Minibinder edits against a DUF5615 domain-containing protein from a Chloroflexota bacterium

Target sequence: MSQPKIRFYLDENMDPKISEQLRRRGLDALSARDVGLLNVADGVQLRFAAAHGRVLCSKDSDFADPANWVVKHDGIAYFPDRSVSIGYAINALLELYRKETAENLKNSLRYL

Starting minibinder sequence: QSVEEIRKEIARLYSYKNAAEARERAREIVAKVHGVDISKEEKDDLIFMIMSAVLEAREREQQQ

Predicted starting complex, target first:
């Protein structure tokens, strides 16, 4: 009865401690800083998340505009408050993980 | 340093079995990418491929 679980990819502007703490809780989460994909165009970050079956987590409002979705993707988790705390972000992503399936997030945007 | 040589180094990176070694080697290749006279878009595409190799090595380790 298992559904594919959400896998996360955090944009380079998200604190890497967020992905670290999600991993400690057993979730599959990586950040651009963990991988080393830094200083690249926003479209490259979305392409990378999509190529690896991951929800892109970002504070960048460009991702909240579907006109900027350069590829079909596995979801965008957007934080409109750029000063979002590490704790808030962790809890919001854990909530998303519990409430949503990977399928439901395909080509979709969630405001967190 | 030529783009063709860099592409060969990237292709070899996909054969690495140790994620830490792949990431260390990837850093070296990224430095070479920055040293060639090509467009930002072309550099981004090469870096994309480099980091895909690193992530694949990491995922292979997780499947052990």
């Amino acid at each position: 009865m298992s559904q594919p679980k959400i896998r996360f990819y955090l944009d380079e502007n998200m604190d890497p401690k967020i992905s670290e703490q999600l991993r400690r809780r057993g979730l599959d989460a990586l950040s651009a800083r963990d991988v080393g994909l830094l200083n690249v165009a926003d479209g490259v970050q979305l392409r990378f998340a999509a190529a690896h079956g991951r929800v892109l987590c970002s504070k960048d409002s460009d991702f909240a505009d579907p006109a900027n979705w350069v590829v079909k993707h596995d979801g965008i988790a957007y934080f409109p408050d750029r000063s979002v705390s590490i704790g808030y972000a962790i809890n919001a992503l854990l909530e998303l993980y519990r409430k949503e399936t990977a399928e439901n997030l395909k080509n979709s945007l969630r405001y967190l | 340093q030529s783009v063709e040589e860099i592409r060969k180094e990237i292709a070899r990176l996909y054969s690495y079995k140790n994620a830490a070694e792949a990431r260390e080697r990837a850093r070296e290749i990224v430095a070479k990418v920055h040293g060639v006279d090509i467009s930002k878009e072309e550099k981004d595409d090469l870096i994309f491929m480099i980091m895909s190799a690193v992530l694949e090595a990491r995922e292979r380790e997780q499947q052990q």

The site on the target, whose sequence may be one domain of the full protein, centers on a hydrophobic patch formed by L30, V35, L37 and F48. Around it lie the target's polar and charged R7, D34, R47, H52 and R54, and a loop that includes N39, V40 and A41. The 64-residue starting binder meets this surface mainly with its third helix. All structures and outcomes here are computed rather than measured, with effects on binding inferred from models of the complex. Each trial edits the parent sequence, meaning the best design so far, and is compared with it.

Trial 1 is H34Y, in binder helix 2, where the histidine has no consistent contact with the target. The predicted effect is neutral, and the edit is not kept. The tyrosine only grazes target L38, probably too lightly to matter.

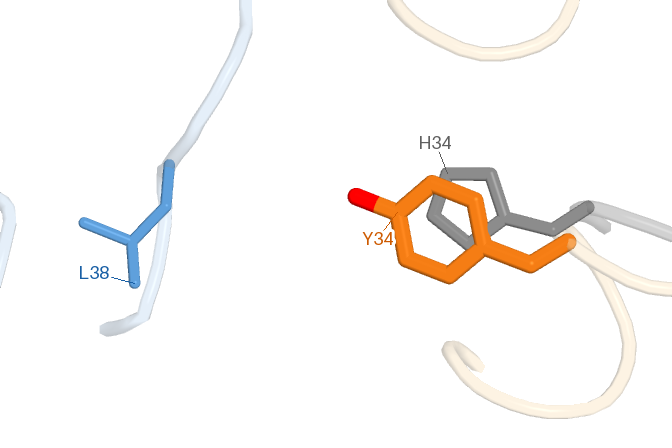
H34Y beside target L38, with the old side chain in gray, the new one in orange and the target in blue. In every panel, a dashed line is a polar contact in that particular model; the text follows the consensus of the predictions, so the two can differ.

Trial 2 is R23L, also in helix 2, replacing an arginine that brushes target D34. The edit is expected to hurt and is dropped. The leucine makes only glancing contact with target D34 and V35, while binder E59 loses its salt bridge to target R54. The likely cost is giving up a charge pair for very little new packing.

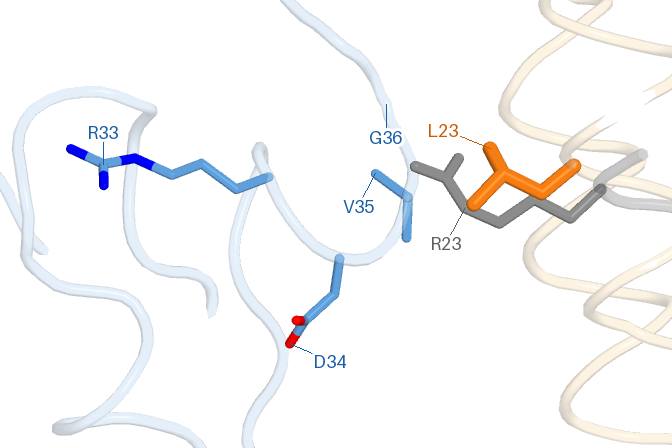
R23L with target R33, D34, V35 and G36.

Trial 3, R12G, removes a helix 1 side chain that does not engage the target. The predicted effect is positive, and R12G enters the parent sequence. The glycine does not engage the target either, so the contacts leave the gain unexplained.

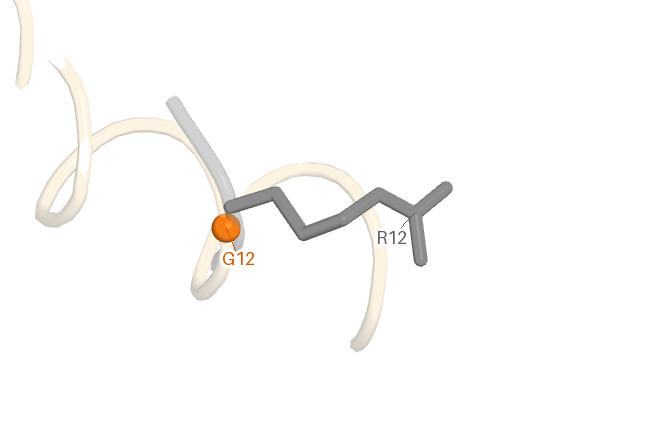
R12G, with no target residue near enough to show.

Trial 4 is M51G, in helix 3, where the methionine rests against target V35, G36, L37 and F48. This edit is expected to help and is carried forward. The glycine only skims target V35, L37 and F48, but helix 2 now joins in, with binder R23 against target D34 and binder R27 against target G36 and L38. Meanwhile binder K40 loses its hydrogen bond to the target N39 backbone, and binder D44 loses both its packing with target V40 and its hydrogen bond to the target A41 backbone. Removing the bulky side chain may let the binder settle differently on the site, outweighing those losses.

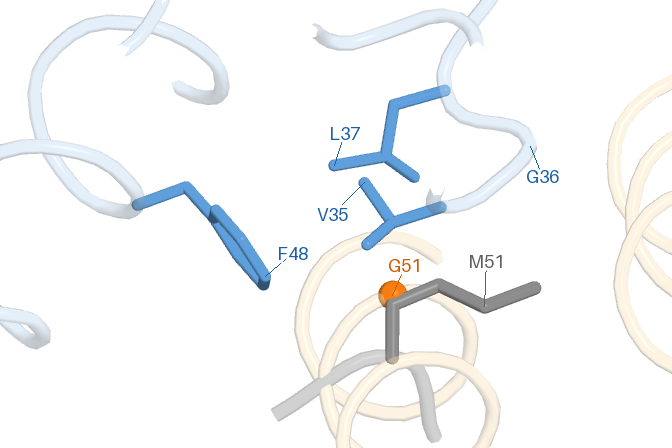
M51G with target V35, G36, L37 and F48.

Trial 5 is R58F, further along helix 3. The arginine lies against target L30 and D34 and forms a salt bridge with the latter, but it also sits near the positively charged target R23. The predicted effect is positive, so the parent sequence now holds R12G, M51G and R58F. The phenylalanine keeps the packing with target L30 and D34, and an uncharged ring plausibly suits this spot because it covers the leucine without repelling the target's arginine. Binder K40 and D44 regain their contacts with the target loop. In exchange, binder R27 leaves target G36 and L38, and binder H34 gives up a hydrogen bond it had acquired to the target N39 backbone.

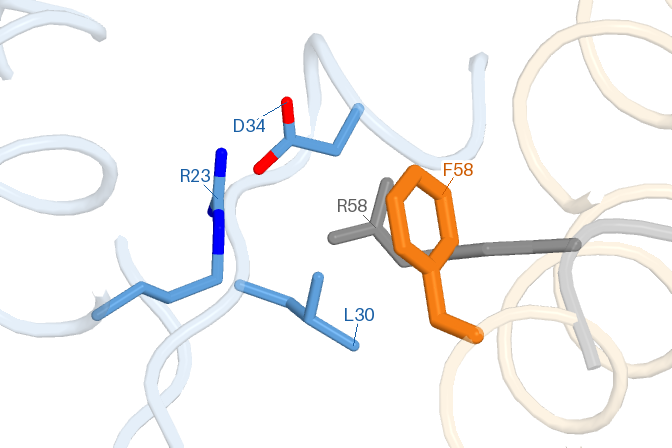
R58F with target R23, L30 and D34.

Trial 6 applies R23L to this parent sequence, in which binder R23 both leans on target D34 and forms a salt bridge with it. Predicted binding is essentially unchanged, and the arginine stays. The leucine now sits against target D34 and V35, and this fuller packing may repay the lost charge pair. The contrast with trial 2 shows that an edit's predicted effect can depend on the rest of the binder.

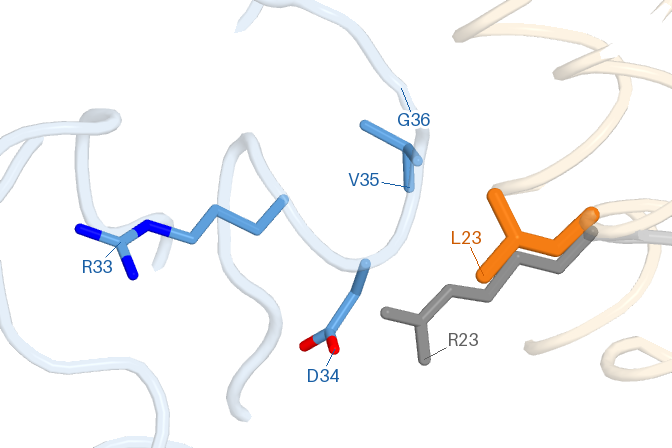
R23L near target R33, D34, V35 and G36.

Trial 7 returns to H34Y, with the histidine again lacking a stable target contact. The predicted effect is strongly negative, and the edit is discarded. The tyrosine lightly touches target N39, V40 and A41, while binder K40 and D44 lose their hold on those same residues. The larger ring, tolerated in trial 1, may crowd the target loop as the binder now sits.

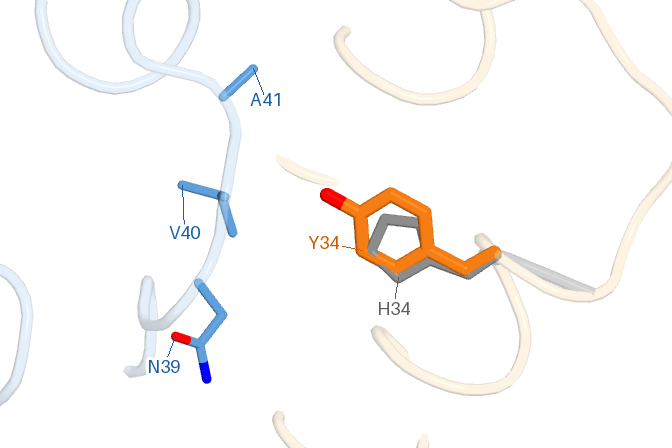
H34Y with target N39, V40 and A41, the earlier binder overlaid on the new pose.

Trial 8, E41D, shortens an acidic side chain in helix 3 that has no regular partner on the target. It is expected to hurt considerably and is not kept. The aspartate finds no partner either, and the loop contacts of binder K40 and D44 disappear. Aspartate favors helices less than glutamate does, so it may unsettle the turn that positions those neighbors.

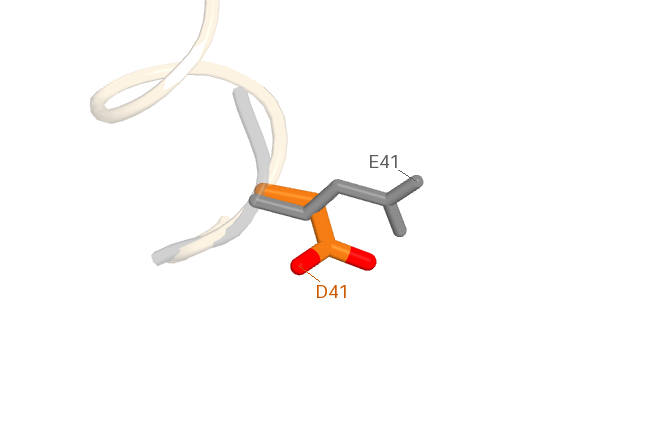
E41D, the earlier binder overlaid on the new pose, with no target residue in range.

Trial 9 is V54N, at a helix 3 valine that nestles against target V35. The predicted effect is large and negative, so the valine remains. The asparagine still meets target V35, but a polar amide is probably a poor match for that nonpolar side chain. Binder K40 and D44 let go of the loop. New contacts from binder R27, H34 and F58 to target L38, N39 and R23, respectively, do not appear to compensate.

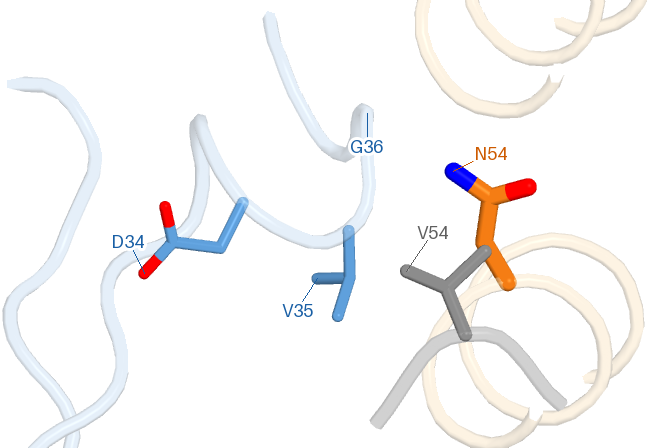
V54N with target D34, V35 and G36.

Trial 10 is A57V, at a helix 3 alanine with no lasting target contact. The edit is expected to hurt and is set aside. The valine also stays clear of the target, but binder F58 now touches target R23, and binder K40 and D44 lose their loop contacts. A beta-branched residue suits a helix less well than alanine and may alter how this one lies.

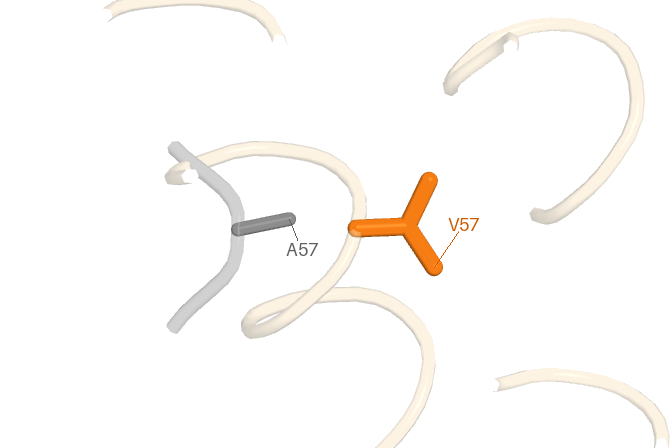
A57V, with no target residue close by.

Trial 11, E42L, replaces a helix 3 glutamate that makes no consistent target contact. A strongly negative effect is predicted, and the parent sequence stands. The leucine adds no contact of its own. Binder H34 gains a hydrogen bond to the target N39 backbone as binder K40 and D44 come off the loop. The effect seems indirect, and the contacts do not reveal its cause.

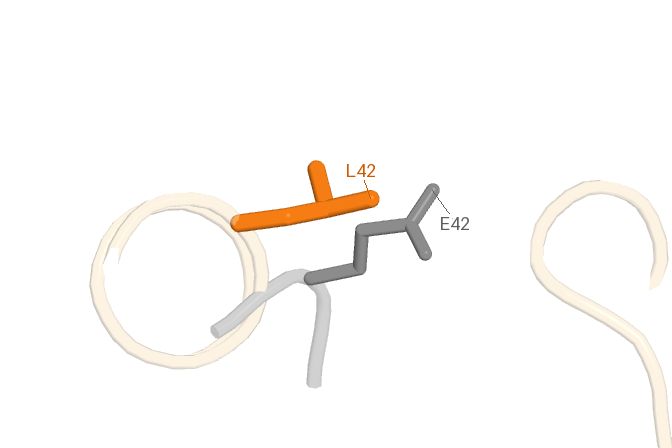
E42L, with no target residue within drawing distance.

Trial 12 is K40E, at the helix 3 lysine that hydrogen bonds to the target N39 backbone. It is expected to hurt a great deal and is dropped. The glutamate has no stable target contact, probably because it cannot donate a hydrogen bond to a backbone carbonyl as lysine can. Binder H34 bonds to target N39 instead, but binder D44 leaves the loop and binder I47 parts from target L37.

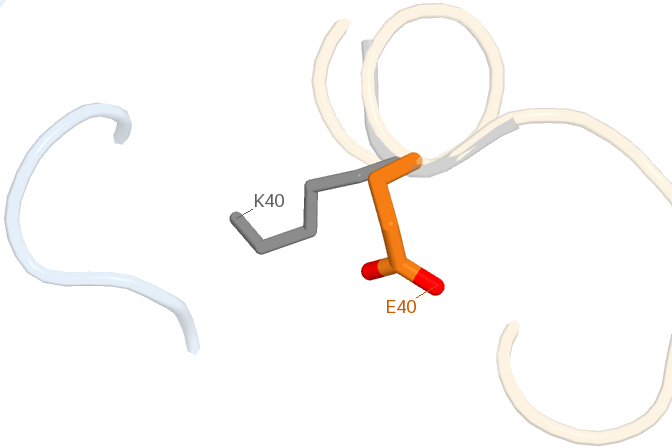
K40E, the earlier binder overlaid on the new pose, with no target residue near enough to show.

Trial 13 is D44F, at the helix 3 aspartate that touches target V40 and hydrogen bonds to the target A41 backbone. The predicted effect is sharply negative, and the aspartate stays. The phenylalanine lies across target A41, G43, V44 and R47, binder E41 gains a salt bridge to target R47, and binder H34 bonds to target N39. However, binder K40, I47 and L55 lose their contacts with target N39, L37 and R54, respectively. The ring cannot replace the aspartate's hydrogen bond, and its bulk likely shifts the helix.

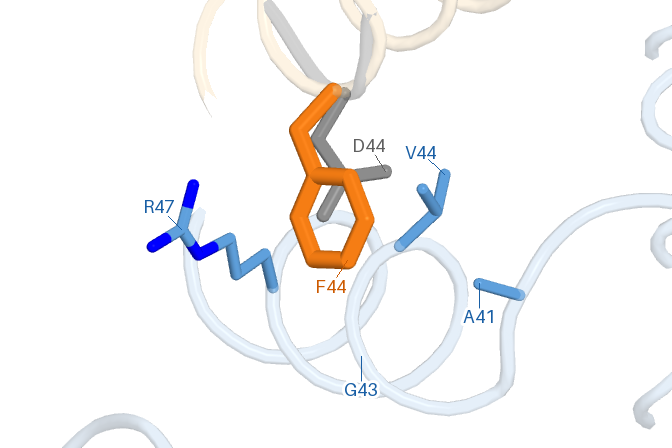
D44F with target A41, G43, V44 and R47, the earlier binder overlaid on the new pose.

Trial 14 is F48H, in the middle of helix 3, where the binder's phenylalanine presses against target R47, F48 and A51. The edit is expected to hurt substantially and is not adopted. The histidine still reaches target R47 and F48 but not A51, and binder K40 and D44 again lose the loop while binder H34 bonds to it. A smaller, more polar ring probably covers this hydrophobic surface less well.

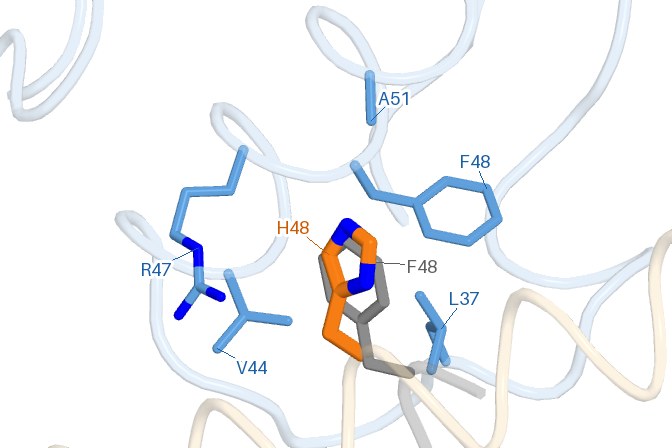
F48H with target L37, V44, R47, F48 and A51.

Trial 15 is L55M, at a helix 3 leucine seated among target L30, V35, F48, H52 and R54. Little change in binding is predicted, and the leucine is retained. The methionine keeps all those neighbors and also reaches target Y9, while binder R23 gains a hydrogen bond to the target R33 backbone. Either hydrophobic side chain seems to fill this space adequately.

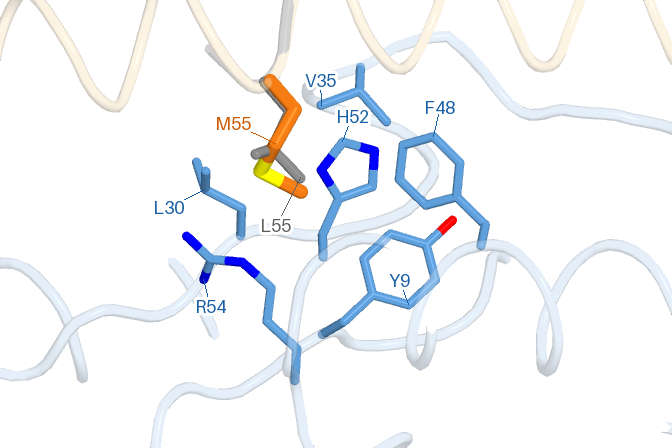
L55M with target Y9, L30, V35, F48, H52 and R54.

Trial 16 is S2T, in the binder's N-terminal loop, where the serine does not engage the target. The predicted effect is neutral, and the edit is not kept. The threonine also stays out of the interface, which probably explains why so mild a change makes no difference.

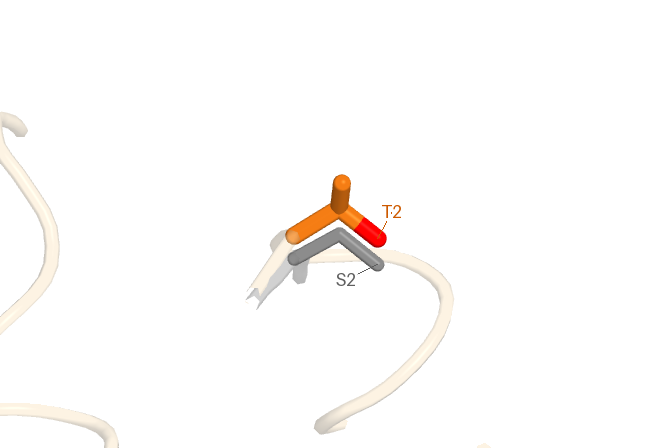
S2T, with no target residue in range.

The best design overall is the one from trial 5, carrying R12G, M51G and R58F. It is predicted to bind far better than the starting design, and its interface is modelled with confidence.

Final sequence: QSVEEIRKEIAGLYSYKNAAEARERAREIVAKVHGVDISKEEKDDLIFMIGSAVLEAFEREQQQ

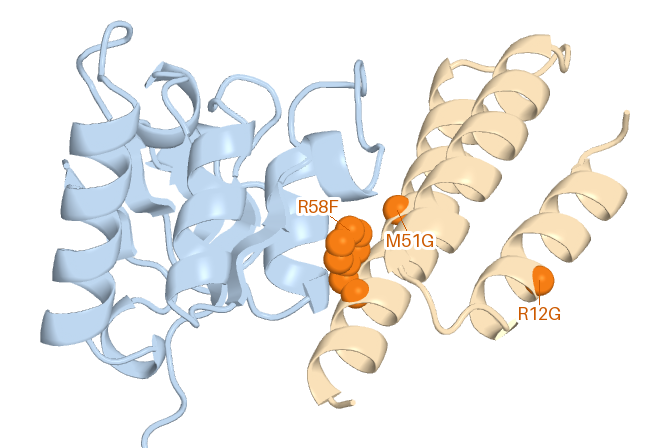
The whole final complex, with the target in pale blue, the binder in pale orange and the side chains that differ from the start as orange spheres.

For this target, the predictions favor a helix that presents a nonpolar face to the hydrophobic patch. Binder I47 meets target L37, binder F48 covers target R47, F48 and A51, and binder V54 meets target V35. The more polar replacements tried at binder 48 and 54 are strongly disfavored. Binder position 55 accepts leucine or methionine, position 58 does better with phenylalanine than arginine near target L30 and R23, and position 51 does better with glycine than methionine, perhaps because the fit needs room there.

Around that face, the favored design keeps polar partners: binder S52 for target H52, binder E59 for target R7 and R54, and binder R23 for target D34, although leucine at 23 does about as well in the final background. The predictions particularly favor a hydrogen bond donor such as lysine at binder 40 and a small acceptor such as aspartate at 44, both facing the backbone of the target loop. Their contacts vanish in every unfavorable edit of the best design, though M51G shows that the loss can be outweighed. It appears best to avoid reversing the charge at binder 40, adding bulk at 34 or 44, or assuming that helix 3 positions 41, 42 and 57 are free to change because they do not touch the target.